Side-chain swaps in a nanobody against a globin-like protein

The target is a globin-like protein from Comamonadaceae.

Target sequence: MDTTAKRPLDADSITALVYGFYADVRADAQLGPLFDRAIGAHWDAHLARMVDFWSTVALGARSFKGDVFGKHMAVQGVEPGHFAIWLRLWGQRTDALFEPEVARELQQAAQGIARNLFRGYFG

Starting nanobody, numbered sequentially rather than by an antibody scheme: QLQLVESGGGLVQAGGSLRLSCTASGFSATMGWFRQGPGKEREFVASITKPKRKTYYADSVKGRFTISRDNAKNTLYLQMNSLKSEDTAVYYCATSLSLRYRGILPEEYDYWGKGTRVTVSS

Modelled complex:
């Protein structure tokens, strides 16, 4: 199987994106400790909620309910530089999985999410 | 919990103008305005998508109203010109999490504001 082939945007590719992205986040020297501390023993639930969130955003699945932004506002130790790392990791995964048009769409959505969170943390 | 806060409503003479604002507390993909006049069903006014900012308007407001958004401020605007008595309504801001919707149908929206009242006097 060609492992460099781009994937169509669907439920399976969103799941792959979310799982791969958060594996990258957990492996990152700065983001990993931050997310592990915030999420603790609840990684499975977090990943399921993020799959639901991105399925809603990208596919119109309407499976997501809740407040991603409020939960992030409770996380301590967030610094402005963390958003740049987060966006870089998202960019790398979306570029690897999807054709450029889809990747750019997902990246622009993530930039909007990051901008809202940044405003909540730093004003 | 995502919140939407409308402002800018008020009393204005026919032929006048108002600018409505709506600030969202979280991520918003498609955003839109709806209105409900006295004794009427809630109806679509305008919507704007993300990221391409494609706009859609009800026929009754086309050419008079302009929808826009400021993504840095997470704020939606509705510039209402050449107002008529028929524009009297409570105006509601709405937002969708999905990139897929045009925002013409109310069921496409996940969050709704409490509304701001616009009264157009003769």
């Amino acid at each position: 199987m060609d492992t460099t082939a781009k994937r169509p945007l669907d439920a399976d590719s969103i799941t792959a994106l979310v799982y791969g992205f958060y594996a990258d986040v957990r492996a990152d020297a700065q983001l990993g400790p931050l997310f592990d501390r915030a999420i603790g023993a609840h990684w499975d639930a977090h990943l399921a909620r993020m799959v639901d969130f991105w399925s809603t955003v990208a596919l119109g699945a309407r499976s997501f309910k809740g407040d991603v932004f409020g939960k992030h506002m409770a996380v301590q130790g967030v610094e402005p530089g963390h958003f740049a790392i987060w966006l870089r990791l998202w960019g790398q995964r979306t570029d690897a999985l999807f054709e450029p048009e889809v990747a750019r769409e997902l990246q622009q959505a993530a930039q909007g999410i990051a901008r809202n969170l940044f405003r909540g943390y730093f004003g | 919990q995502l919140q939407l806060v409308e402002s800018g409503g008020g009393l204005v003479q026919a032929g006048g103008s108002l600018r409505l604002s709506c600030t969202a507390s979280g991520f918003s993909a498609t955003m839109g305005w709806f209105r409900q006049g006295p004794g009427k069903e809630r109806e679509f006014v305008a919507s704007i998508t993300k990221p391409k900012r494609k706009t859609y308007y009800a026929d009754s407001v086309k050419g008079r109203f302009t929808i826009s958004r400021d993504n840095a401020k997470n704020t939606l605007y509705l510039q209402m010109n050449s107002l008529k008595s028929e524009d009297t309504a409570v105006y509601y801001c709405a937002t969708s999490l999905s990139l897929r919707y045009r925002g013409i149908l109310p069921e496409e929206y996940d969050y709704w504001g409490k509304g701001t009242r616009v009264t157009v006097s003769s």

All structures and binding outcomes here are computed, not measured.

1. Were the binder to take on glycine in place of Tyr101, the predicted result would be little change in binding. The tyrosine's hydrogen bond to the backbone of target Gly60 disappears, as do contacts from binder Gly26 to target Asn116 and from binder Arg100 packing against target Ala58. These appear dispensable, but nothing is gained, so the starting design remains the reference, meaning the best design so far.

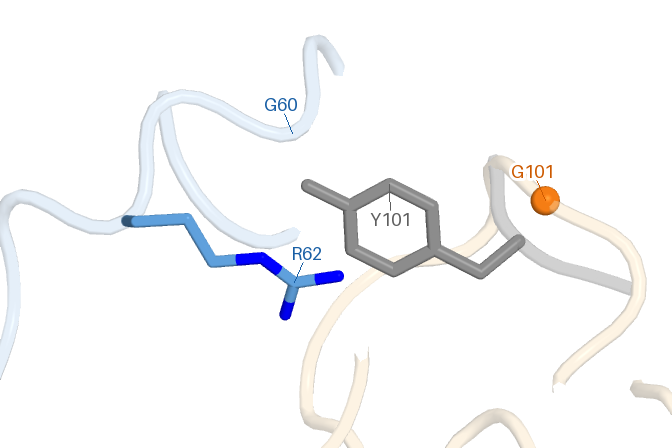
Glycine in place of Tyr101, with the old side chain gray, the new residue orange and target Gly60 and Arg62 blue. In every panel, a dashed line is a polar contact in that particular model; a bond that most other predictions lack is treated as absent in the text.

2. Predicted binding after putting isoleucine in place of Pro51 is stronger. Both residues rest against target Gln108, so the contacts offer no clear explanation. Isoleucine may fit that surface better, or losing the proline ring may relax the backbone. This mutant becomes the reference.

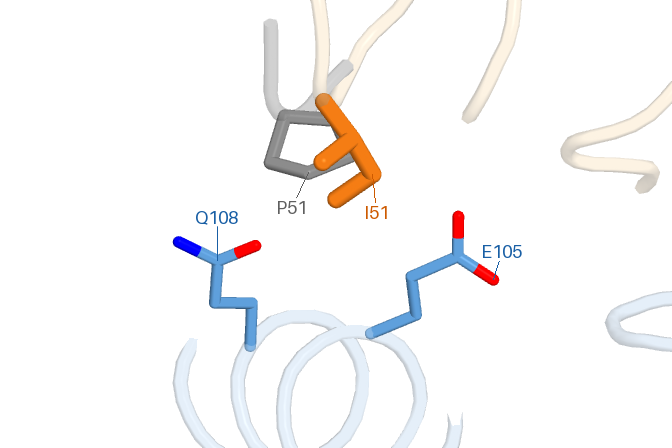
Isoleucine in place of Pro51, beside target Glu105 and Gln108.

3. In the mutant with arginine in place of Ile104, modelled binding is about as strong as in the reference. Neither side chain keeps a contact with the target, which probably explains why the added charge matters so little. The swap is not kept.

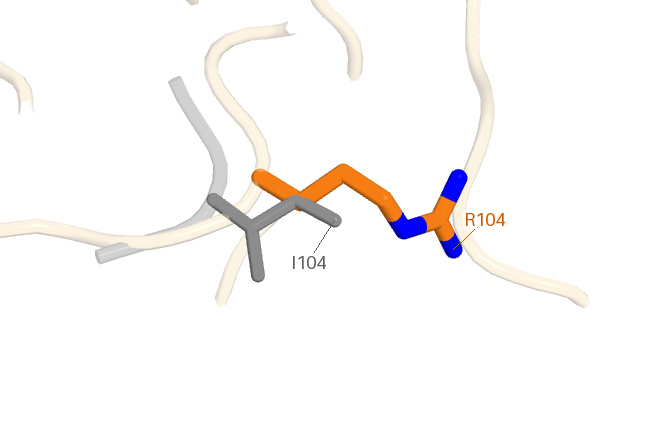
Arginine in place of Ile104, with no target residue near enough to draw.

4. Introduced into the reference, phenylalanine in place of Leu97 produces a predicted loss in binding. Leucine nestles against target Thr56 and Phe64, whereas the mutant cannot be placed reliably on the target. Both side chains are hydrophobic, so I suspect the larger, rigid ring is a poor fit. Leu97 stays.

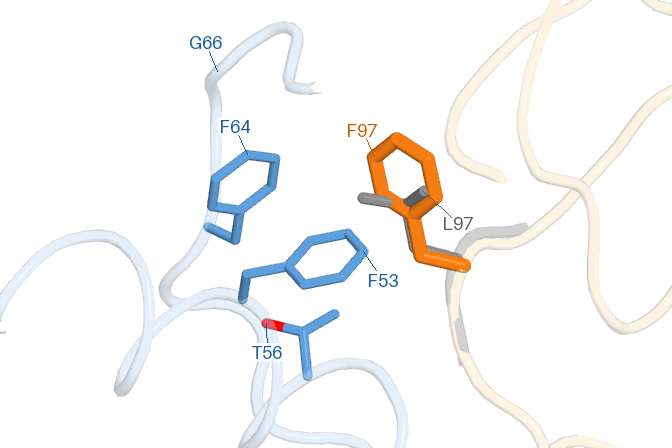
Phenylalanine in place of Leu97, among target Phe53, Thr56, Phe64 and Gly66.

5. With arginine in place of Tyr109, computed binding comes out weaker than for the reference. Neither residue touches the target consistently, so direct contacts do not explain the loss. Repulsion from nearby target Arg62 or a change in the binder's loop shape is possible. The swap is dropped.

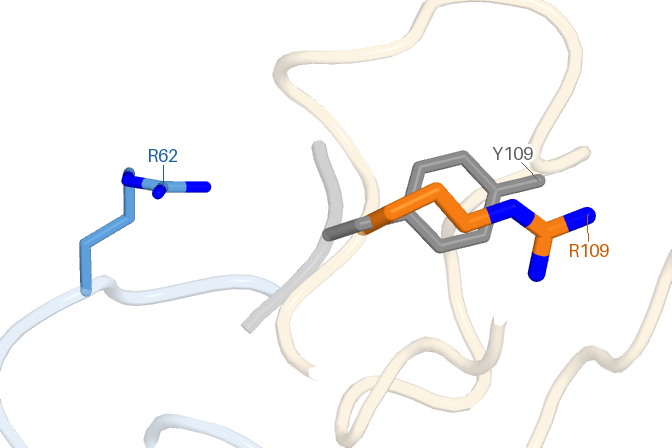
Arginine in place of Tyr109, near target Arg62.

6. As I read the prediction, tryptophan in place of Phe27 plus glutamate in place of Tyr111 is a loss for binding. Binder Phe27 lies on a hydrophobic patch formed by target Val57, Ala109 and Ile113, while binder Tyr111 only grazes target Gly66. The mutant's bound position is uncertain. Tryptophan may crowd the patch, but the glutamate could also be responsible, and neither is kept.

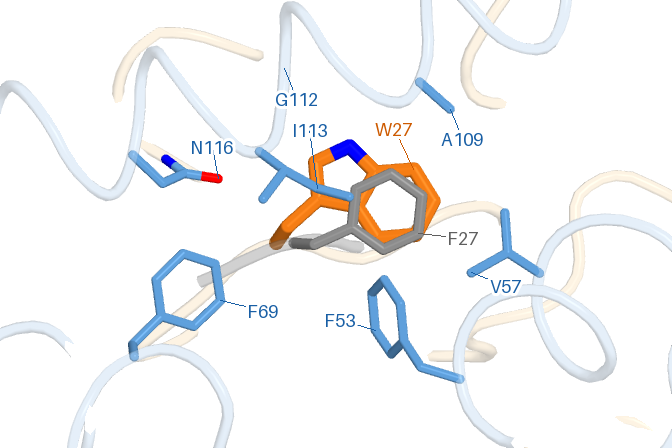
Tryptophan in place of Phe27, with surrounding target residues including Val57, Ala109 and Ile113.

7. Were the binder to take on threonine in place of Phe27 and valine in place of Leu97, the expected result would be a large loss of binding. Both swaps shrink side chains that cover nonpolar target surface, around Ile113 and Phe64 respectively, and threonine adds a polar hydroxyl. No dependable arrangement of the complex emerges. Lost hydrophobic packing is a plausible cause, though each swap's share is unknown. The reference stands.

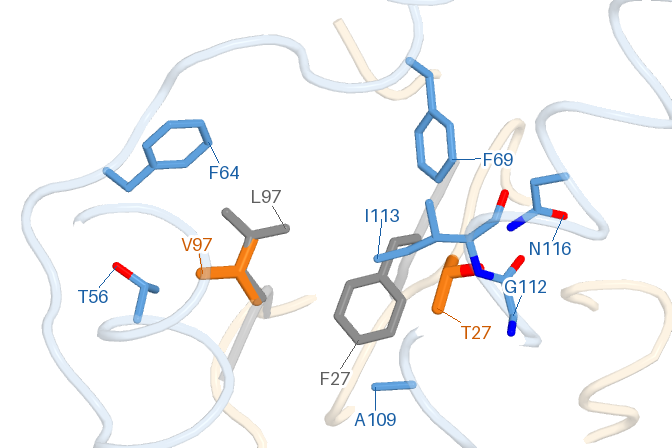
Threonine in place of Phe27 and valine in place of Leu97, laid onto the earlier design's pose near target Thr56, Phe64, Ala109 and Ile113.

8. Modelled binding after putting leucine in place of Tyr101 and glutamine in place of Glu108 is much weaker. In the reference, the tyrosine leans on target Gly60 and hydrogen-bonds to its backbone, while the glutamate brushes target Arg62. The mutant has no trustworthy placement. Since glycine is tolerated at 101, losing tyrosine seems an insufficient explanation. Leucine may fit badly, or the negative charge near Arg62 may matter. Both swaps are discarded.

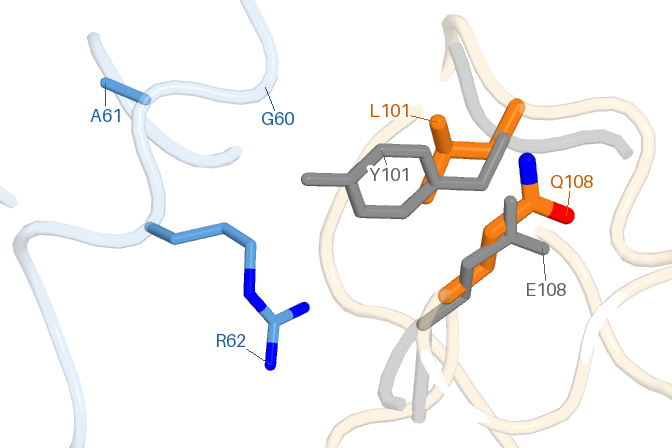
Leucine in place of Tyr101 and glutamine in place of Glu108, near target Gly60, Ala61 and Arg62.

9. In the mutant with proline in place of Tyr101 and aspartate in place of Glu107, predicted binding roughly matches the reference. Proline gives up the contacts with target Gly60, again suggesting they are optional. Binder residue 107 still hydrogen-bonds to target Arg62 through its backbone, which a shorter side chain need not disturb. The reference is unchanged.

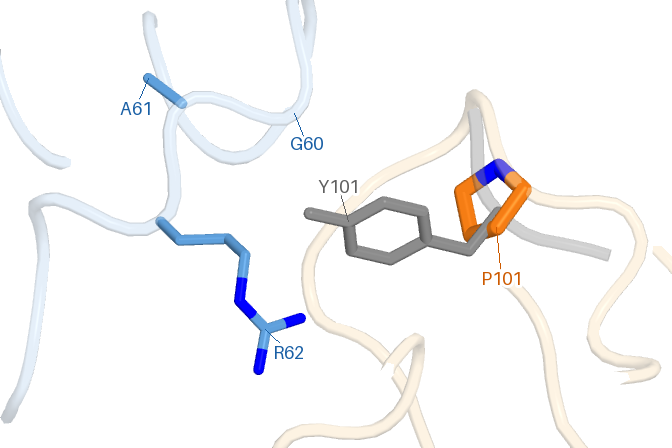
Proline in place of Tyr101, beside target Gly60, Ala61 and Arg62.

10. Introduced into the reference, glycines in place of Arg53 and Tyr101 produce a computed gain in binding. Binder position 53 has no lasting target contact before or after, and position 101 lets go of target Gly60. Elsewhere, binder Ile51 now reaches target Glu105, and binder Asn74 hydrogen-bonds to target Asn116. More flexible loops may let the binder settle differently. Gly101 alone is neutral in the starting design, which hints at a role for Gly53, but that swap is never tested by itself. Both enter the new reference.

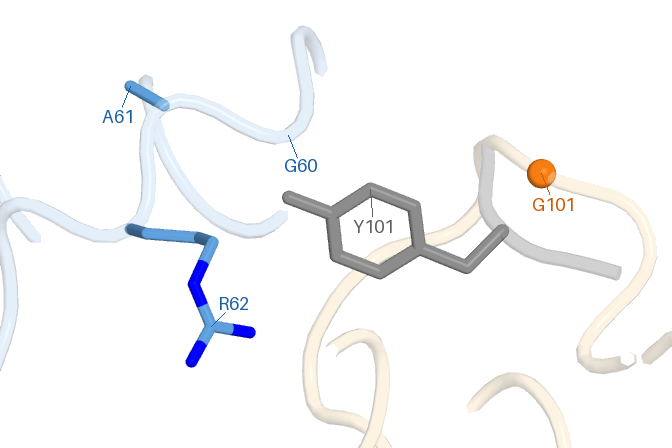
Glycine in place of Tyr101, alongside target Gly60, Ala61 and Arg62.

11. With alanine in place of Lys52, predicted binding comes out far weaker than for the reference. The lysine forms a salt bridge with target Glu101, which alanine cannot make, and the mutant finds no convincing bound position. The charge may help orient the binder, or the long side chain may support its loop. Lys52 stays.

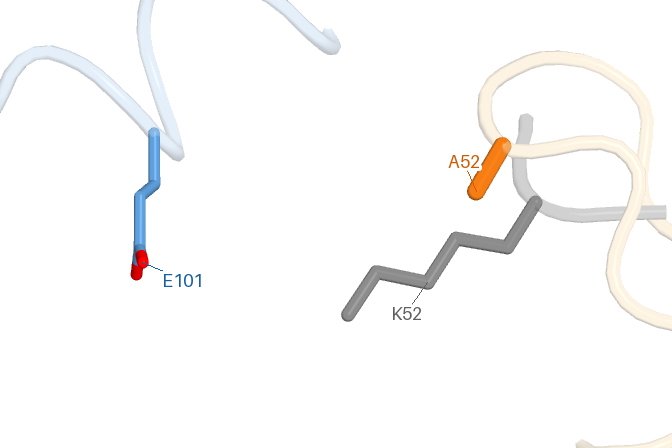
Alanine in place of Lys52, near target Glu101.

12. The way I see it, tryptophan in place of Phe27 with arginine in place of Leu97 is a large predicted loss for binding. In the reference, Phe27 covers target Ala109, Gly112 and Ile113, and Leu97 meets target Phe64. The mutant's placement is too uncertain to show new contacts. Extra bulk on one patch and a charge on the other could both hurt, and neither swap is kept.

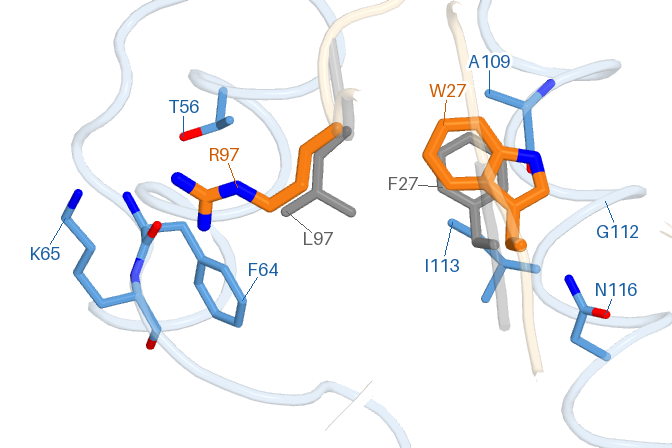
Tryptophan in place of Phe27 and arginine in place of Leu97, laid onto the earlier design's pose near target Phe64, Ala109, Gly112 and Ile113.

13. Were the binder to take on alanine in place of Gly26 and methionine in place of Arg100, the modelled result would be a severe loss of binding. The glycine only skims target Asn116, but the arginine hydrogen-bonds to the backbone of target Ala58, lies against Leu59 and forms a salt bridge with Glu105. The mutant does not dock convincingly. Methionine can mimic arginine's greasy stem but not its charged tip, making it my main suspect, although the swaps are not separated here. Both are dropped.

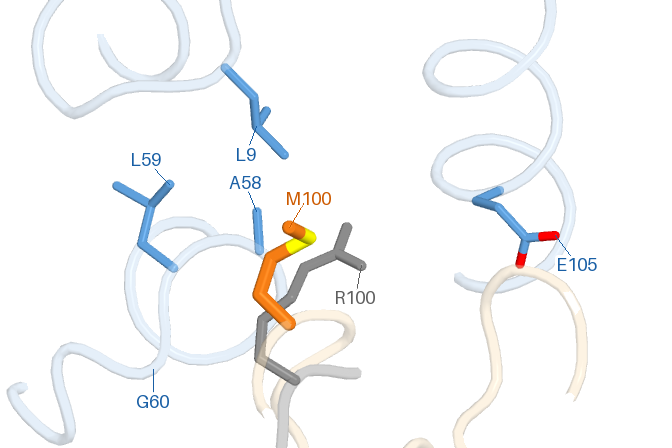
Methionine in place of Arg100, among target Leu9, Ala58, Leu59, Gly60 and Glu105.

14. Computed binding after putting alanine in place of Gly26 and serine in place of Glu107 is weaker. Alanine picks up packing against target Phe69, and serine keeps the backbone hydrogen bond to target Arg62, but binder Asn74 loses its bond to target Asn116. The added methyl may shift the binder, or removing a negative charge near Arg62 may be costly. The reference holds.

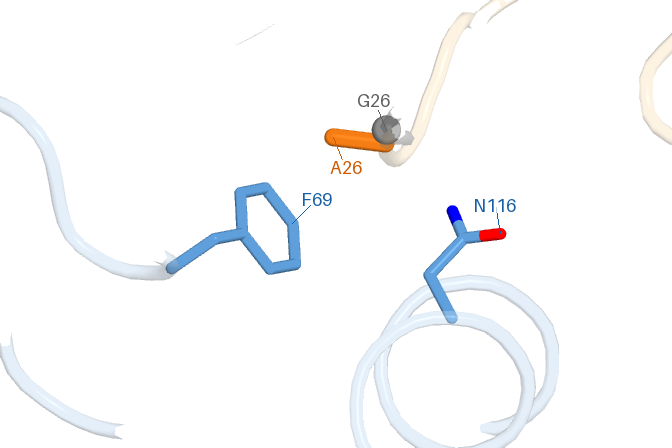
Alanine in place of Gly26, beside target Phe69 and Asn116.

15. In the mutant with leucine in place of Lys50 and threonine in place of Leu105, predicted binding is stronger than in the reference. The lysine sits close to the likewise positive target Arg115, whereas leucine is neutral and lightly touches target Gln108 and Ala109. Binder position 105 makes no stable contact either way. Binder Leu99 gains packing on target Ala109, while binder Lys52 loses its salt bridge to target Glu101, so that bridge seems not always necessary. Relief of repulsion is a reasonable inference, but neither swap is isolated. Both are kept.

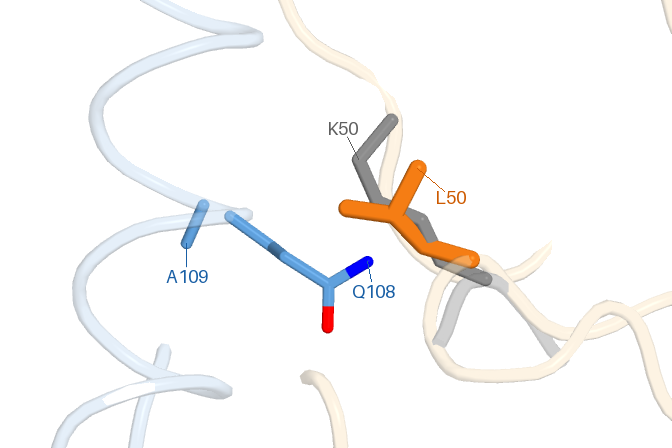
Leucine in place of Lys50, beside target Gln108 and Ala109.

The best design overall is mutant 15, which carries Leu50, Ile51, Gly53, Gly101 and Thr105. Its predicted binding is far stronger than that of the starting design, and its modelled interface is moderately confident.

Final sequence: QLQLVESGGGLVQAGGSLRLSCTASGFSATMGWFRQGPGKEREFVASITLIKGKTYYADSVKGRFTISRDNAKNTLYLQMNSLKSEDTAVYYCATSLSLRGRGITPEEYDYWGKGTRVTVSS

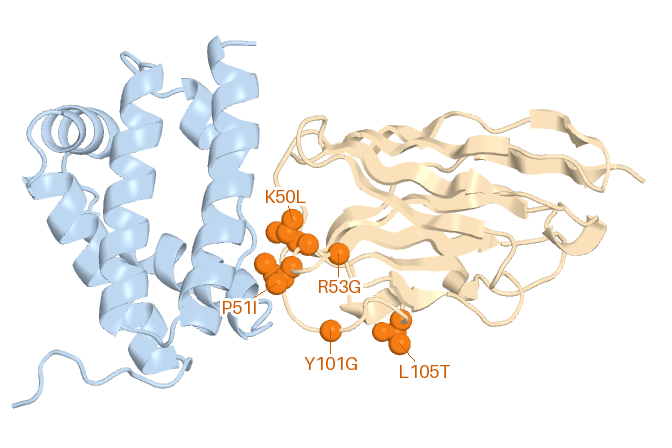
The final complex, with the target pale blue, the binder pale orange and side chains that differ from the start as orange spheres.

For this target, the predictions favor well-fitted hydrophobic side chains: binder Phe27 on target Ala109, Gly112 and Ile113, binder Leu97 on target Thr56, and binder Leu99 on target Val57 and Ala109. They also favor isoleucine over proline at binder position 51, against target Glu105 and Gln108.

Salt bridges join binder Arg100 to target Glu105 and binder Asp110 to target Arg62. Binder residues 98 to 100 hydrogen-bond to the target backbone from Thr56 to Ala58, and binder Gln1, Ala72 and Asn74 bond to target Asp67, Arg119 and Asn116 respectively. Of these binder residues only Arg100 is ever swapped, so the importance of the others rests on the modelled structure alone.

The predictions support keeping binder Lys52 and Arg100 and, on the evidence of paired swaps, using glycines at 53 and 101 and a neutral residue at 50, where lysine would sit near target Arg115. They disfavor phenylalanine at binder position 97 and arginine at 109, and every mutant that replaces Gly26, Phe27 or Leu97 is predicted to bind more weakly.